Nanobody designs against a HicB family antitoxin

The target is a HicB family antitoxin protein from Lactiplantibacillus mudanjiangensis.

Target sequence: MTETWRVYPVIMSYVPANQPTPYLVEIPAFQGETQGRSVADGMRQARTYMGLAASELIVRGKEVPASETHLPVVSAPTIVTLVEVEIGQV

Starting nanobody, numbered sequentially along the chain like the target: QVQLQESGGGLVQAGGSLRLSCAASGTLFMLSNMGWYRQAPGKQREWVAGINNQGRTNYADFVKGRFTISRDNAKNTVFLQMNSLKPEDTAVYYCNRIRWRTKTAEGPWGKGTQVTVSS

Predicted complex (target, then binder):
């Protein structure tokens, strides 16, 4: 069955020189990056990034990365979390 | 694989303006962070301006207030509006995909576009 929702690790680093979006957001499963104004905004931006990237892969007939629950090891104050993404349909 | 083509350079008098364009081919342009770099004769290539995949901009200190980077995702194009040009802005200008944190170029360089500012 087609998996509708997947989860991926997201890594957020606070870089104050990068205002107004000081949270740099890495998305390893898609070799991507984005940014946020806050931790919560970074999570939302990551979800949007992954949804768009997954949709493009589907349109091109490419595989979308499987869910990944193994979180990379990071040092404080870097934040690592899982973000769910609806994979999907038009 | 993204291919990039710079255009819009030319000869202009000091105080003048030019608008550079960077046409990208390939699919995922809207997810890419983009930047402009320049290289004057005998100097290292240096970062000028960046625009991330959310449309936020950042500029090198030497060009703040004079240059504006923008993007049109529907046309897969990045622009650099250059105002109040100075002779020290003379260089070949390049665009590239970038890592936003480091401003490091991620892809191969194009041919660039020559900007020459006369006094």
């Amino acid at each position: 069955m087609t998996e509708t929702w997947r989860v991926y690790p997201v890594i957020m680093s606070y870089v104050p020189a990068n205002q107004p979006t000081p949270y740099l957001v890495e998305i390893p499963a898609f070799q991507g990056e984005t940014q946020g104004r806050s931790v919560a905004d970074g999570m939302r931006q990551a979800r949007t990034y992954m949804g768009l990237a997954a949709s493009e892969l589907i349109v091109r007939g490419k595989e979308v990365p499987a869910s990944e629950t193994h979180l990379p090891v990071v040092s404080a104050p870097t934040i690592v979390t899982l973000v769910e993404v609806e994979i999907g349909q038009v | 694989q993204v291919q990039l083509q710079e255009s819009g350079g030319g000869l202009v008098q000091a105080g003048g303006s030019l608008r550079l364009s960077c046409a990208a081919s390939g699919t995922l342009f809207m997810l890419s962070n983009m930047g402009w770099y320049r290289q004057a004769p005998g100097k290292q290539r240096e970062w000028v301006a960046g625009i991330n995949n959310q449309g936020r901009t950042n500029y090198a200190d030497f060009v703040k207030g004079r240059f504006t980077i923008s993007r049109d995702n529907a046309k897969n194009t990045v622009f650099l509006q250059m105002n109040s040009l100075k002779p020290e802005d003379t260089a070949v200008y390049y665009c590239n995909r970038i890592r936003w944190r480091t401003k490091t170029a991620e892809g191969p360089w194009g041919k660039g576009t020559q900007v020459t500012v006369s006094s």

All structures here are computed, so every effect on binding is a prediction, not a measurement.

Q: What does R99Y do to the starting nanobody?

A: The binder's Arg99 lies in CDR3, and its contacts are unknown because the starting design cannot be placed reliably on the target. The mutation ranks worse, so Arg99 stays. The tyrosine version has no reliable placement either, leaving no contacts to explain the result.

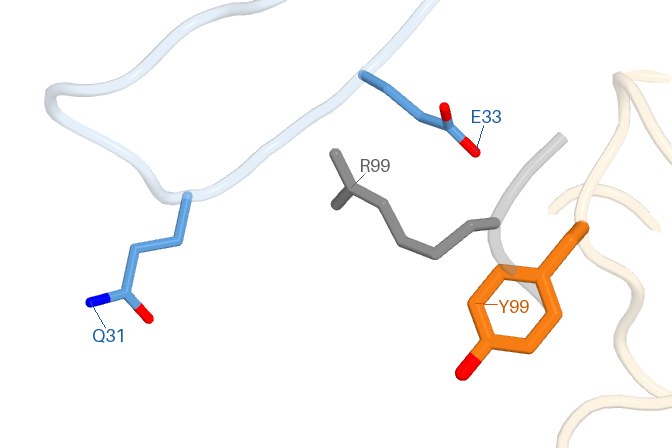
R99Y near the target's Gln31 and Glu33, with the old side chain in gray, the new one in orange and target residues in blue. In every panel, a dashed line is a polar contact in that particular model; the text follows the consensus of the predictions, so the two can differ.

Q: How does R56N fare in CDR2?

A: The binder's Arg56 likewise has no contacts that can be trusted. This design ranks better and becomes the best so far. The nanobody now takes up a credible position, with Asn56 against Pro20 in a target loop. A short, neutral side chain may fit beside that loop more easily than a long, charged one.

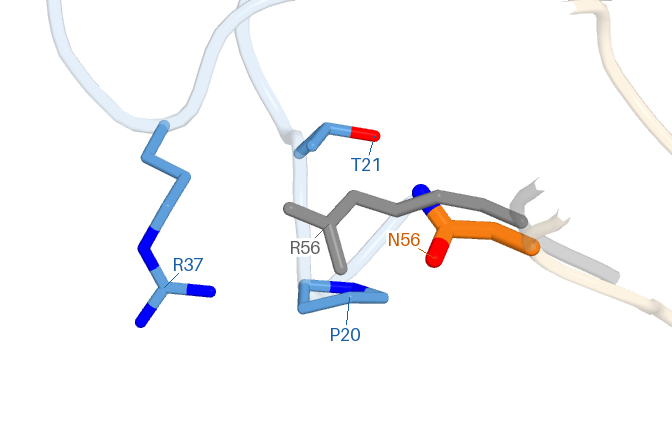
R56N with the target's Pro20, Thr21 and Arg37.

Q: With Asn56 in place, what comes of Q54K?

A: The binder's Gln54, in CDR2, hydrogen-bonds to the target's Thr34 and the backbone of Gln35, and rests against Gln45. The design ranks far worse and is dropped. With lysine, the model no longer settles on a binding position. Possibly a positive charge is hard to accommodate among these uncharged residues.

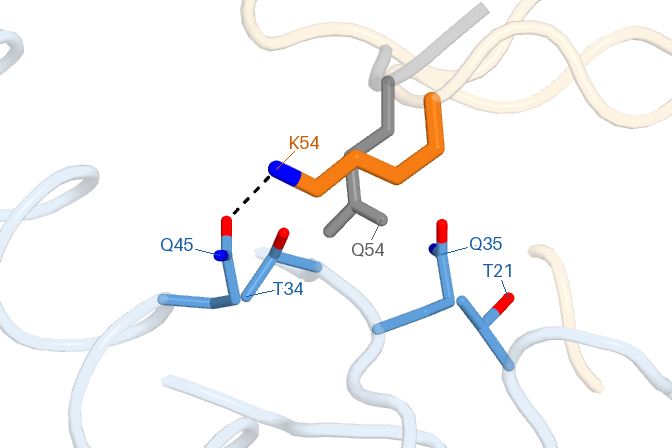
Q54K with the target's Thr21, Thr34, Gln35 and Gln45.

Q: What is the effect of I98F in CDR3?

A: The binder's Ile98 only grazes the target's Glu33. The mutation is predicted to improve binding and is carried forward. Phe98 makes no more contact itself, but its neighbors do: Arg99 now packs against the target's Glu33, and Trp100 hydrogen-bonds to the target's Asn18. The ring may act indirectly, by supporting the shape of CDR3.

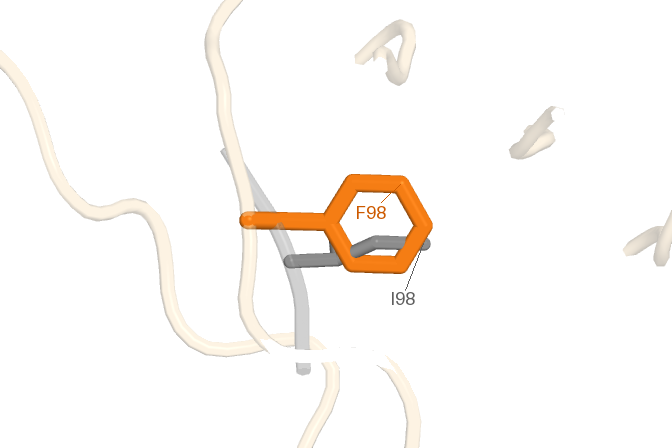
I98F, with no target residue close enough to be drawn.

Q: How does L31F compare with the best design so far?

A: The binder's Leu31, in CDR1, lies against Tyr49 and Leu52 on a target helix. Phenylalanine ranks worse, and leucine is kept. Phe31 retains both contacts and adds the target's Thr48, while the binder's Asn52 and Gln54 reach the target's Thr21 and its Trp100 packs against the target's Asn18. These gains do not explain the result, though the rigid ring may fit the helix less comfortably.

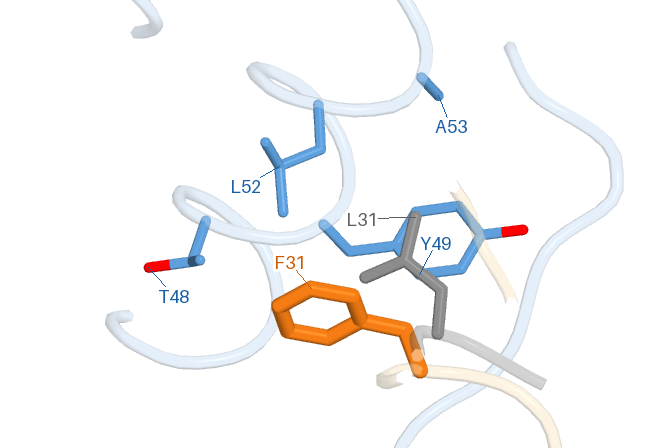
L31F with the target's Thr48, Tyr49, Leu52 and Ala53.

Q: What happens with R99P?

A: The binder's Arg99 now packs against the target's Glu33, forms a salt bridge with it, and hydrogen-bonds to the backbone of the target's Gln31. The mutation is predicted to impair binding and is discarded. Pro99 only brushes Glu33, and losing the charge pair is the likely cost.

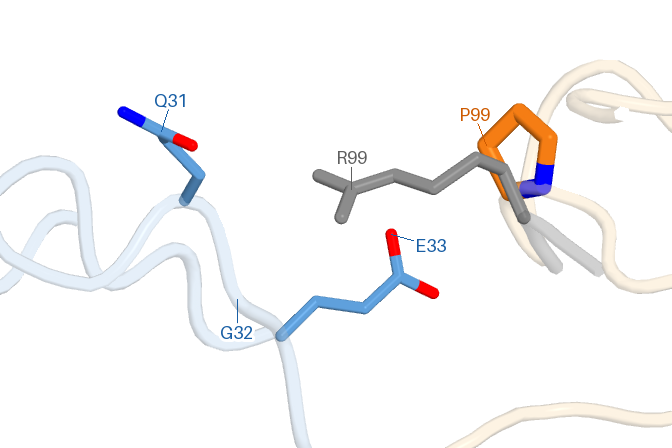
R99P with the target's Gln31, Gly32 and Glu33.

Q: And R99A?

A: This replaces the same arginine, with its links to the target's Gln31 and Glu33. The design ranks far worse, so Arg99 again remains. Alanine hardly reaches Glu33, which suggests that a long, positive side chain matters here. The contacts do not show why alanine fares worse than proline.

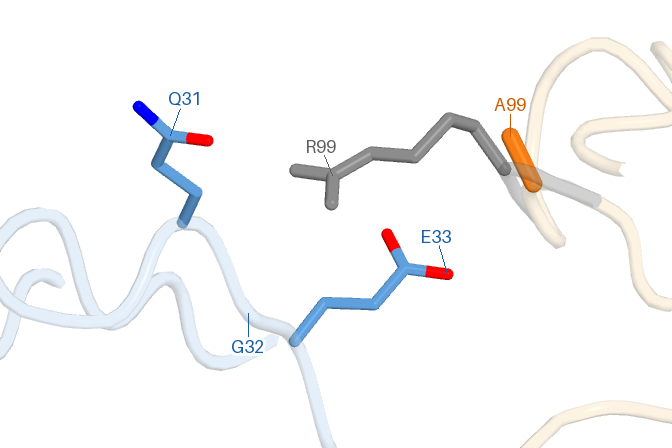
R99A with the target's Gln31, Gly32 and Glu33.

Q: Where does T27P in CDR1 lead?

A: The binder's Thr27 makes only glancing contact with Glu56 on the target helix. Proline ranks better and joins Asn56 and Phe98 in the best design so far. Pro27 packs against Glu56, and the binder's Met30 gains contact with the target's Leu52. Proline restricts backbone motion, so it may hold CDR1 in a shape that suits the helix.

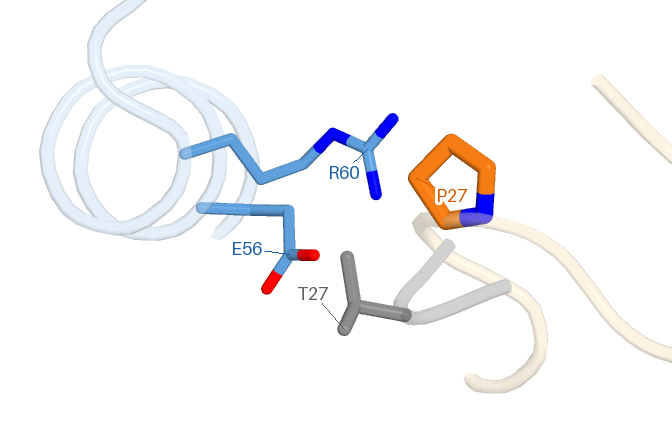
T27P with the target's Glu56 and Arg60, the old binder laid onto the new pose.

Q: What does Q54L do?

A: At this stage the binder's Gln54 hydrogen-bonds to the target's Thr34 and the backbone of Gln35. The mutation is predicted to improve binding, and it is kept. Leu54 gives up both bonds and lies against Gln35 instead. Burying a nonpolar side chain may be worth more than those bonds, which also suggests that lysine's trouble was its charge or length.

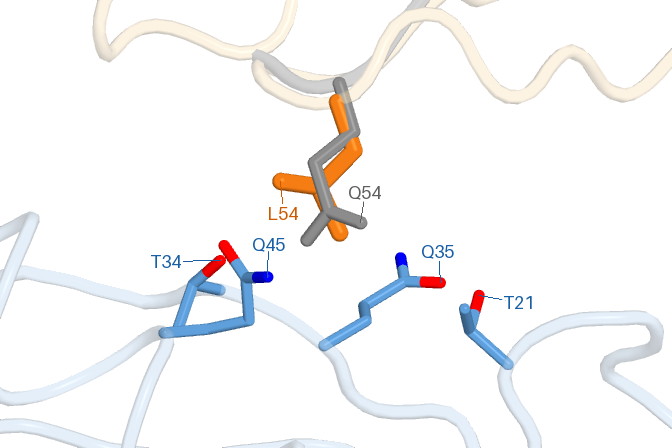
Q54L with the target's Thr21, Thr34, Gln35 and Gln45.

Q: How does R99K fare?

A: The binder's Arg99 still has its packing and salt bridge with the target's Glu33 and its backbone partner, the target's Gln31. The design ranks about the same, and arginine is retained. Lys99 preserves only the salt bridge. Alongside the tyrosine, proline and alanine results, this points to positive charge as the main requirement.

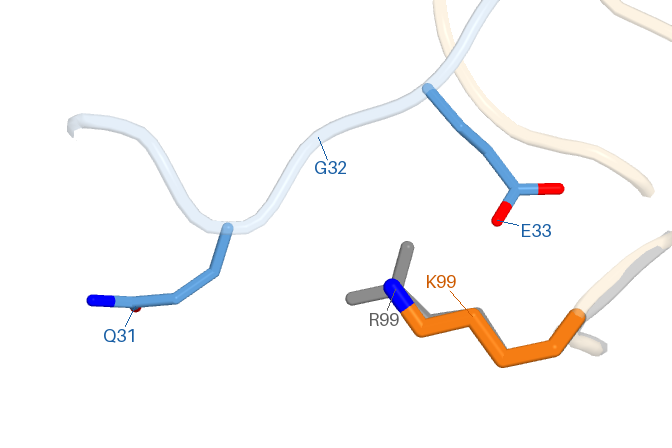
R99K with the target's Gln31, Gly32 and Glu33.

Q: What comes of N56R, a return to the starting residue?

A: The binder's Asn56 rests on the target's Pro20 and hydrogen-bonds to Thr21. The reversal ranks worse, so asparagine stays. Arg56 keeps both contacts and adds hydrogen bonds to the backbone of the target's Asn18 and Gln19. Confining a flexible, charged side chain may cost more than those bonds return, in line with the earlier preference for asparagine.

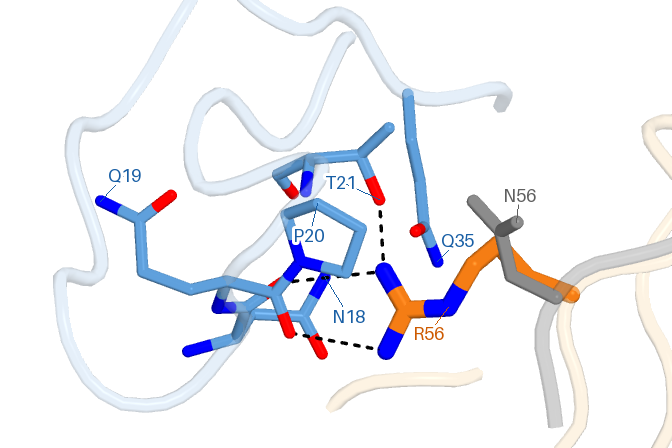
N56R with the target's Asn18, Gln19, Pro20, Thr21 and Gln35.

Q: What is the effect of L28V in CDR1?

A: The binder's Leu28 sits against the target's Ala53 and Glu56. Predicted binding is essentially unchanged, and the mutation is not adopted. Val28 contacts the target's Tyr49, Leu52 and Ala53, and the binder's Pro27 also reaches Leu52. The binder's Leu31 trades the target's Leu52 and Ala53 for Gln45 and a backbone hydrogen bond to Thr34, while its Leu54 leaves the target's Gln35. The gains and losses seem to cancel.

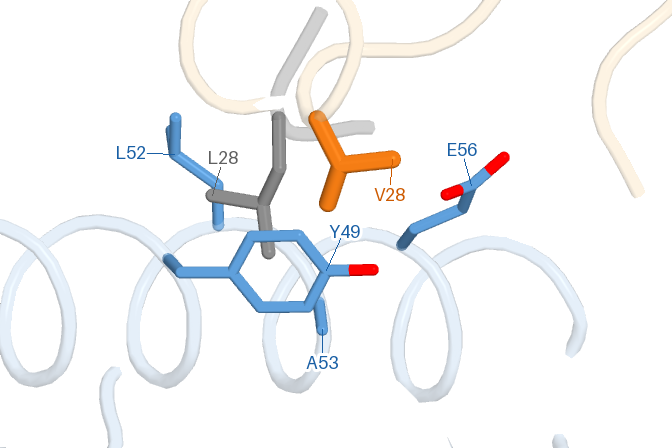
L28V with the target's Tyr49, Leu52, Ala53 and Glu56, the old binder laid onto the new pose.

Q: What happens with L31D?

A: The binder's Leu31 covers the target's Tyr49, Leu52 and Ala53. The design ranks far worse and is set aside. Asp31 skims several target residues without packing firmly against any. The binder's Leu28 shifts from the target's Glu56 to Tyr49 and Leu52, and its Asn33 gains a hydrogen bond to the target's Gln35. However, the binder's Leu54 loses that same Gln35, and Arg99 loses its salt bridge. A negative charge on this hydrophobic patch probably unsettles the wider interface.

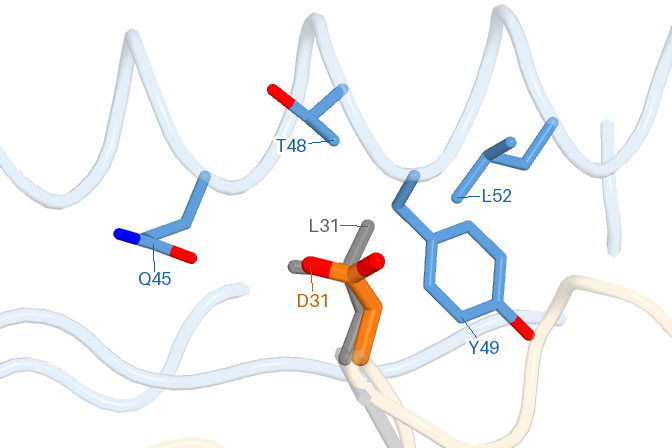
L31D with the target's Gln45, Thr48, Tyr49 and Leu52, the old binder laid onto the new pose.

Q: How does N52M in CDR2 compare?

A: The binder's Asn52 hydrogen-bonds to the target's Gln35. The mutation is predicted to impair binding greatly, so Asn52 remains. Met52 merely packs against Gln35. The binder's Asn56 gains a bond to the backbone of the target's Asn18 but leaves Pro20, and the binder's Leu28 and Trp100 lose the target's Ala53 and Gln35, respectively. The longer, nonpolar side chain may both remove a useful bond and displace all three loops.

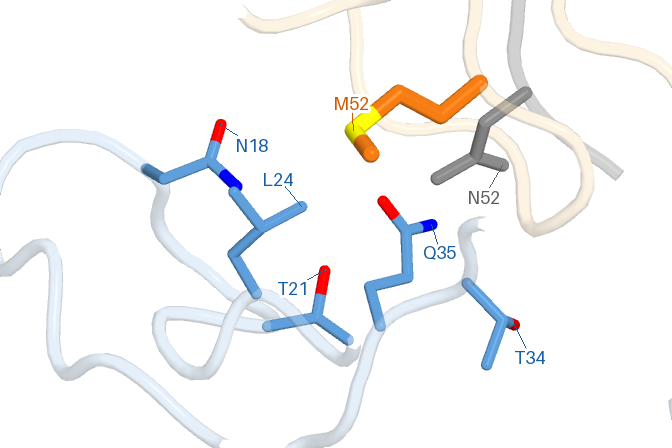
N52M with the target's Asn18, Thr21, Leu24, Thr34 and Gln35.

Q: What does R101I do in CDR3?

A: The binder's Arg101 lies against Leu24 on a target strand. Isoleucine ranks worse and is not kept. Ile101 touches the same leucine, so the contacts leave the difference unexplained.

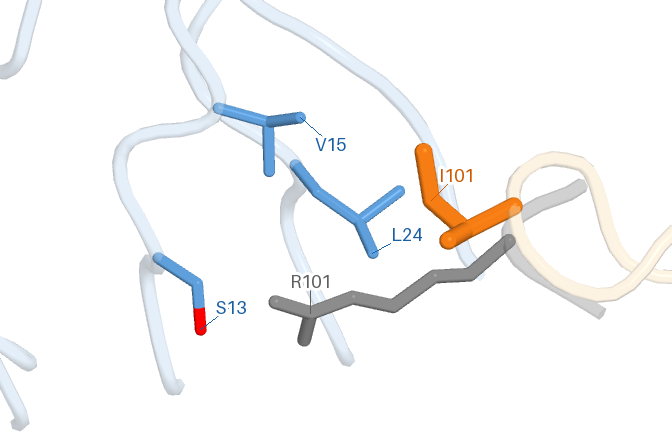
R101I with the target's Ser13, Val15 and Leu24.

Q: How does N33M in CDR1 fare?

A: The binder's Asn33 hydrogen-bonds to the target's Glu33. This design ranks worse, leaving the best design so far unchanged. Met33 spreads across the target's Glu33, Thr34 and Gln35, and the binder's Asn52 gains packing against Gln35, but its Leu31 loses the target's Ala53. The added packing apparently cannot replace a hydrogen bond to the acidic side chain.

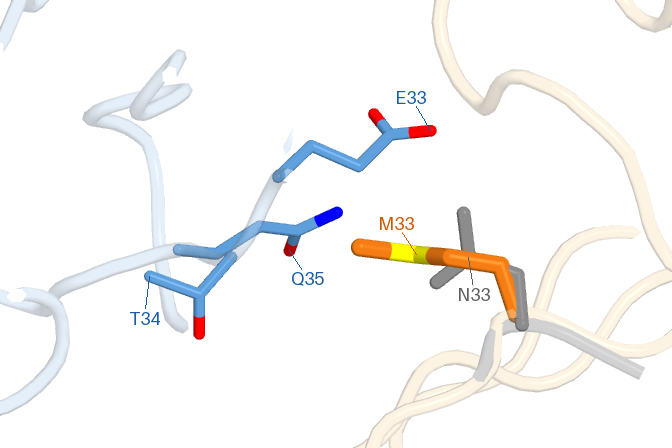
N33M with the target's Glu33, Thr34 and Gln35.

Q: Which design is best overall?

A: The one carrying T27P, Q54L, R56N and I98F. It ranks far better than the start, and its predicted interface is moderately confident.

Final sequence: QVQLQESGGGLVQAGGSLRLSCAASGPLFMLSNMGWYRQAPGKQREWVAGINNLGNTNYADFVKGRFTISRDNAKNTVFLQMNSLKPEDTAVYYCNRFRWRTKTAEGPWGKGTQVTVSS

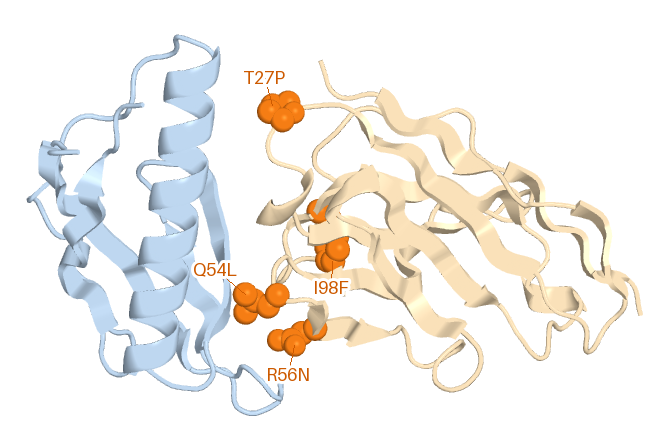
The whole final complex, with the target in pale blue, the binder in pale orange and side chains that differ from the start as orange spheres.

Q: What does this target want from a binder?

A: On the target helix, from Tyr49 to Arg60, the predictions favor nonpolar packing by the binder's Pro27, Leu28, Met30 and Leu31. Valine serves about as well at position 28, while position 31 prefers leucine to phenylalanine and especially to aspartate.

Along the target strand from Gln31 to Gln35, they favor a positive arginine or lysine at binder position 99, paired with the target's Glu33. The binder's Asn33, Asn52 and Asn53 hydrogen-bond to the target's Glu33, Gln35 and Thr34, respectively, and Leu54 adds packing. Near the target's Asn18 to Leu24, the favored arrangement uses the binder's Asn56, Trp100 and Arg101, with Phe98 probably supporting CDR3. Asn53, Met30 and Trp100 are never varied, so only their contacts suggest their value.

In the binder, the predictions argue against losing the charge at 99, lysine at 54, arginine at 56, methionine at 33 or 52, and isoleucine at 101. They also caution against choosing a side chain simply because it touches more of the target.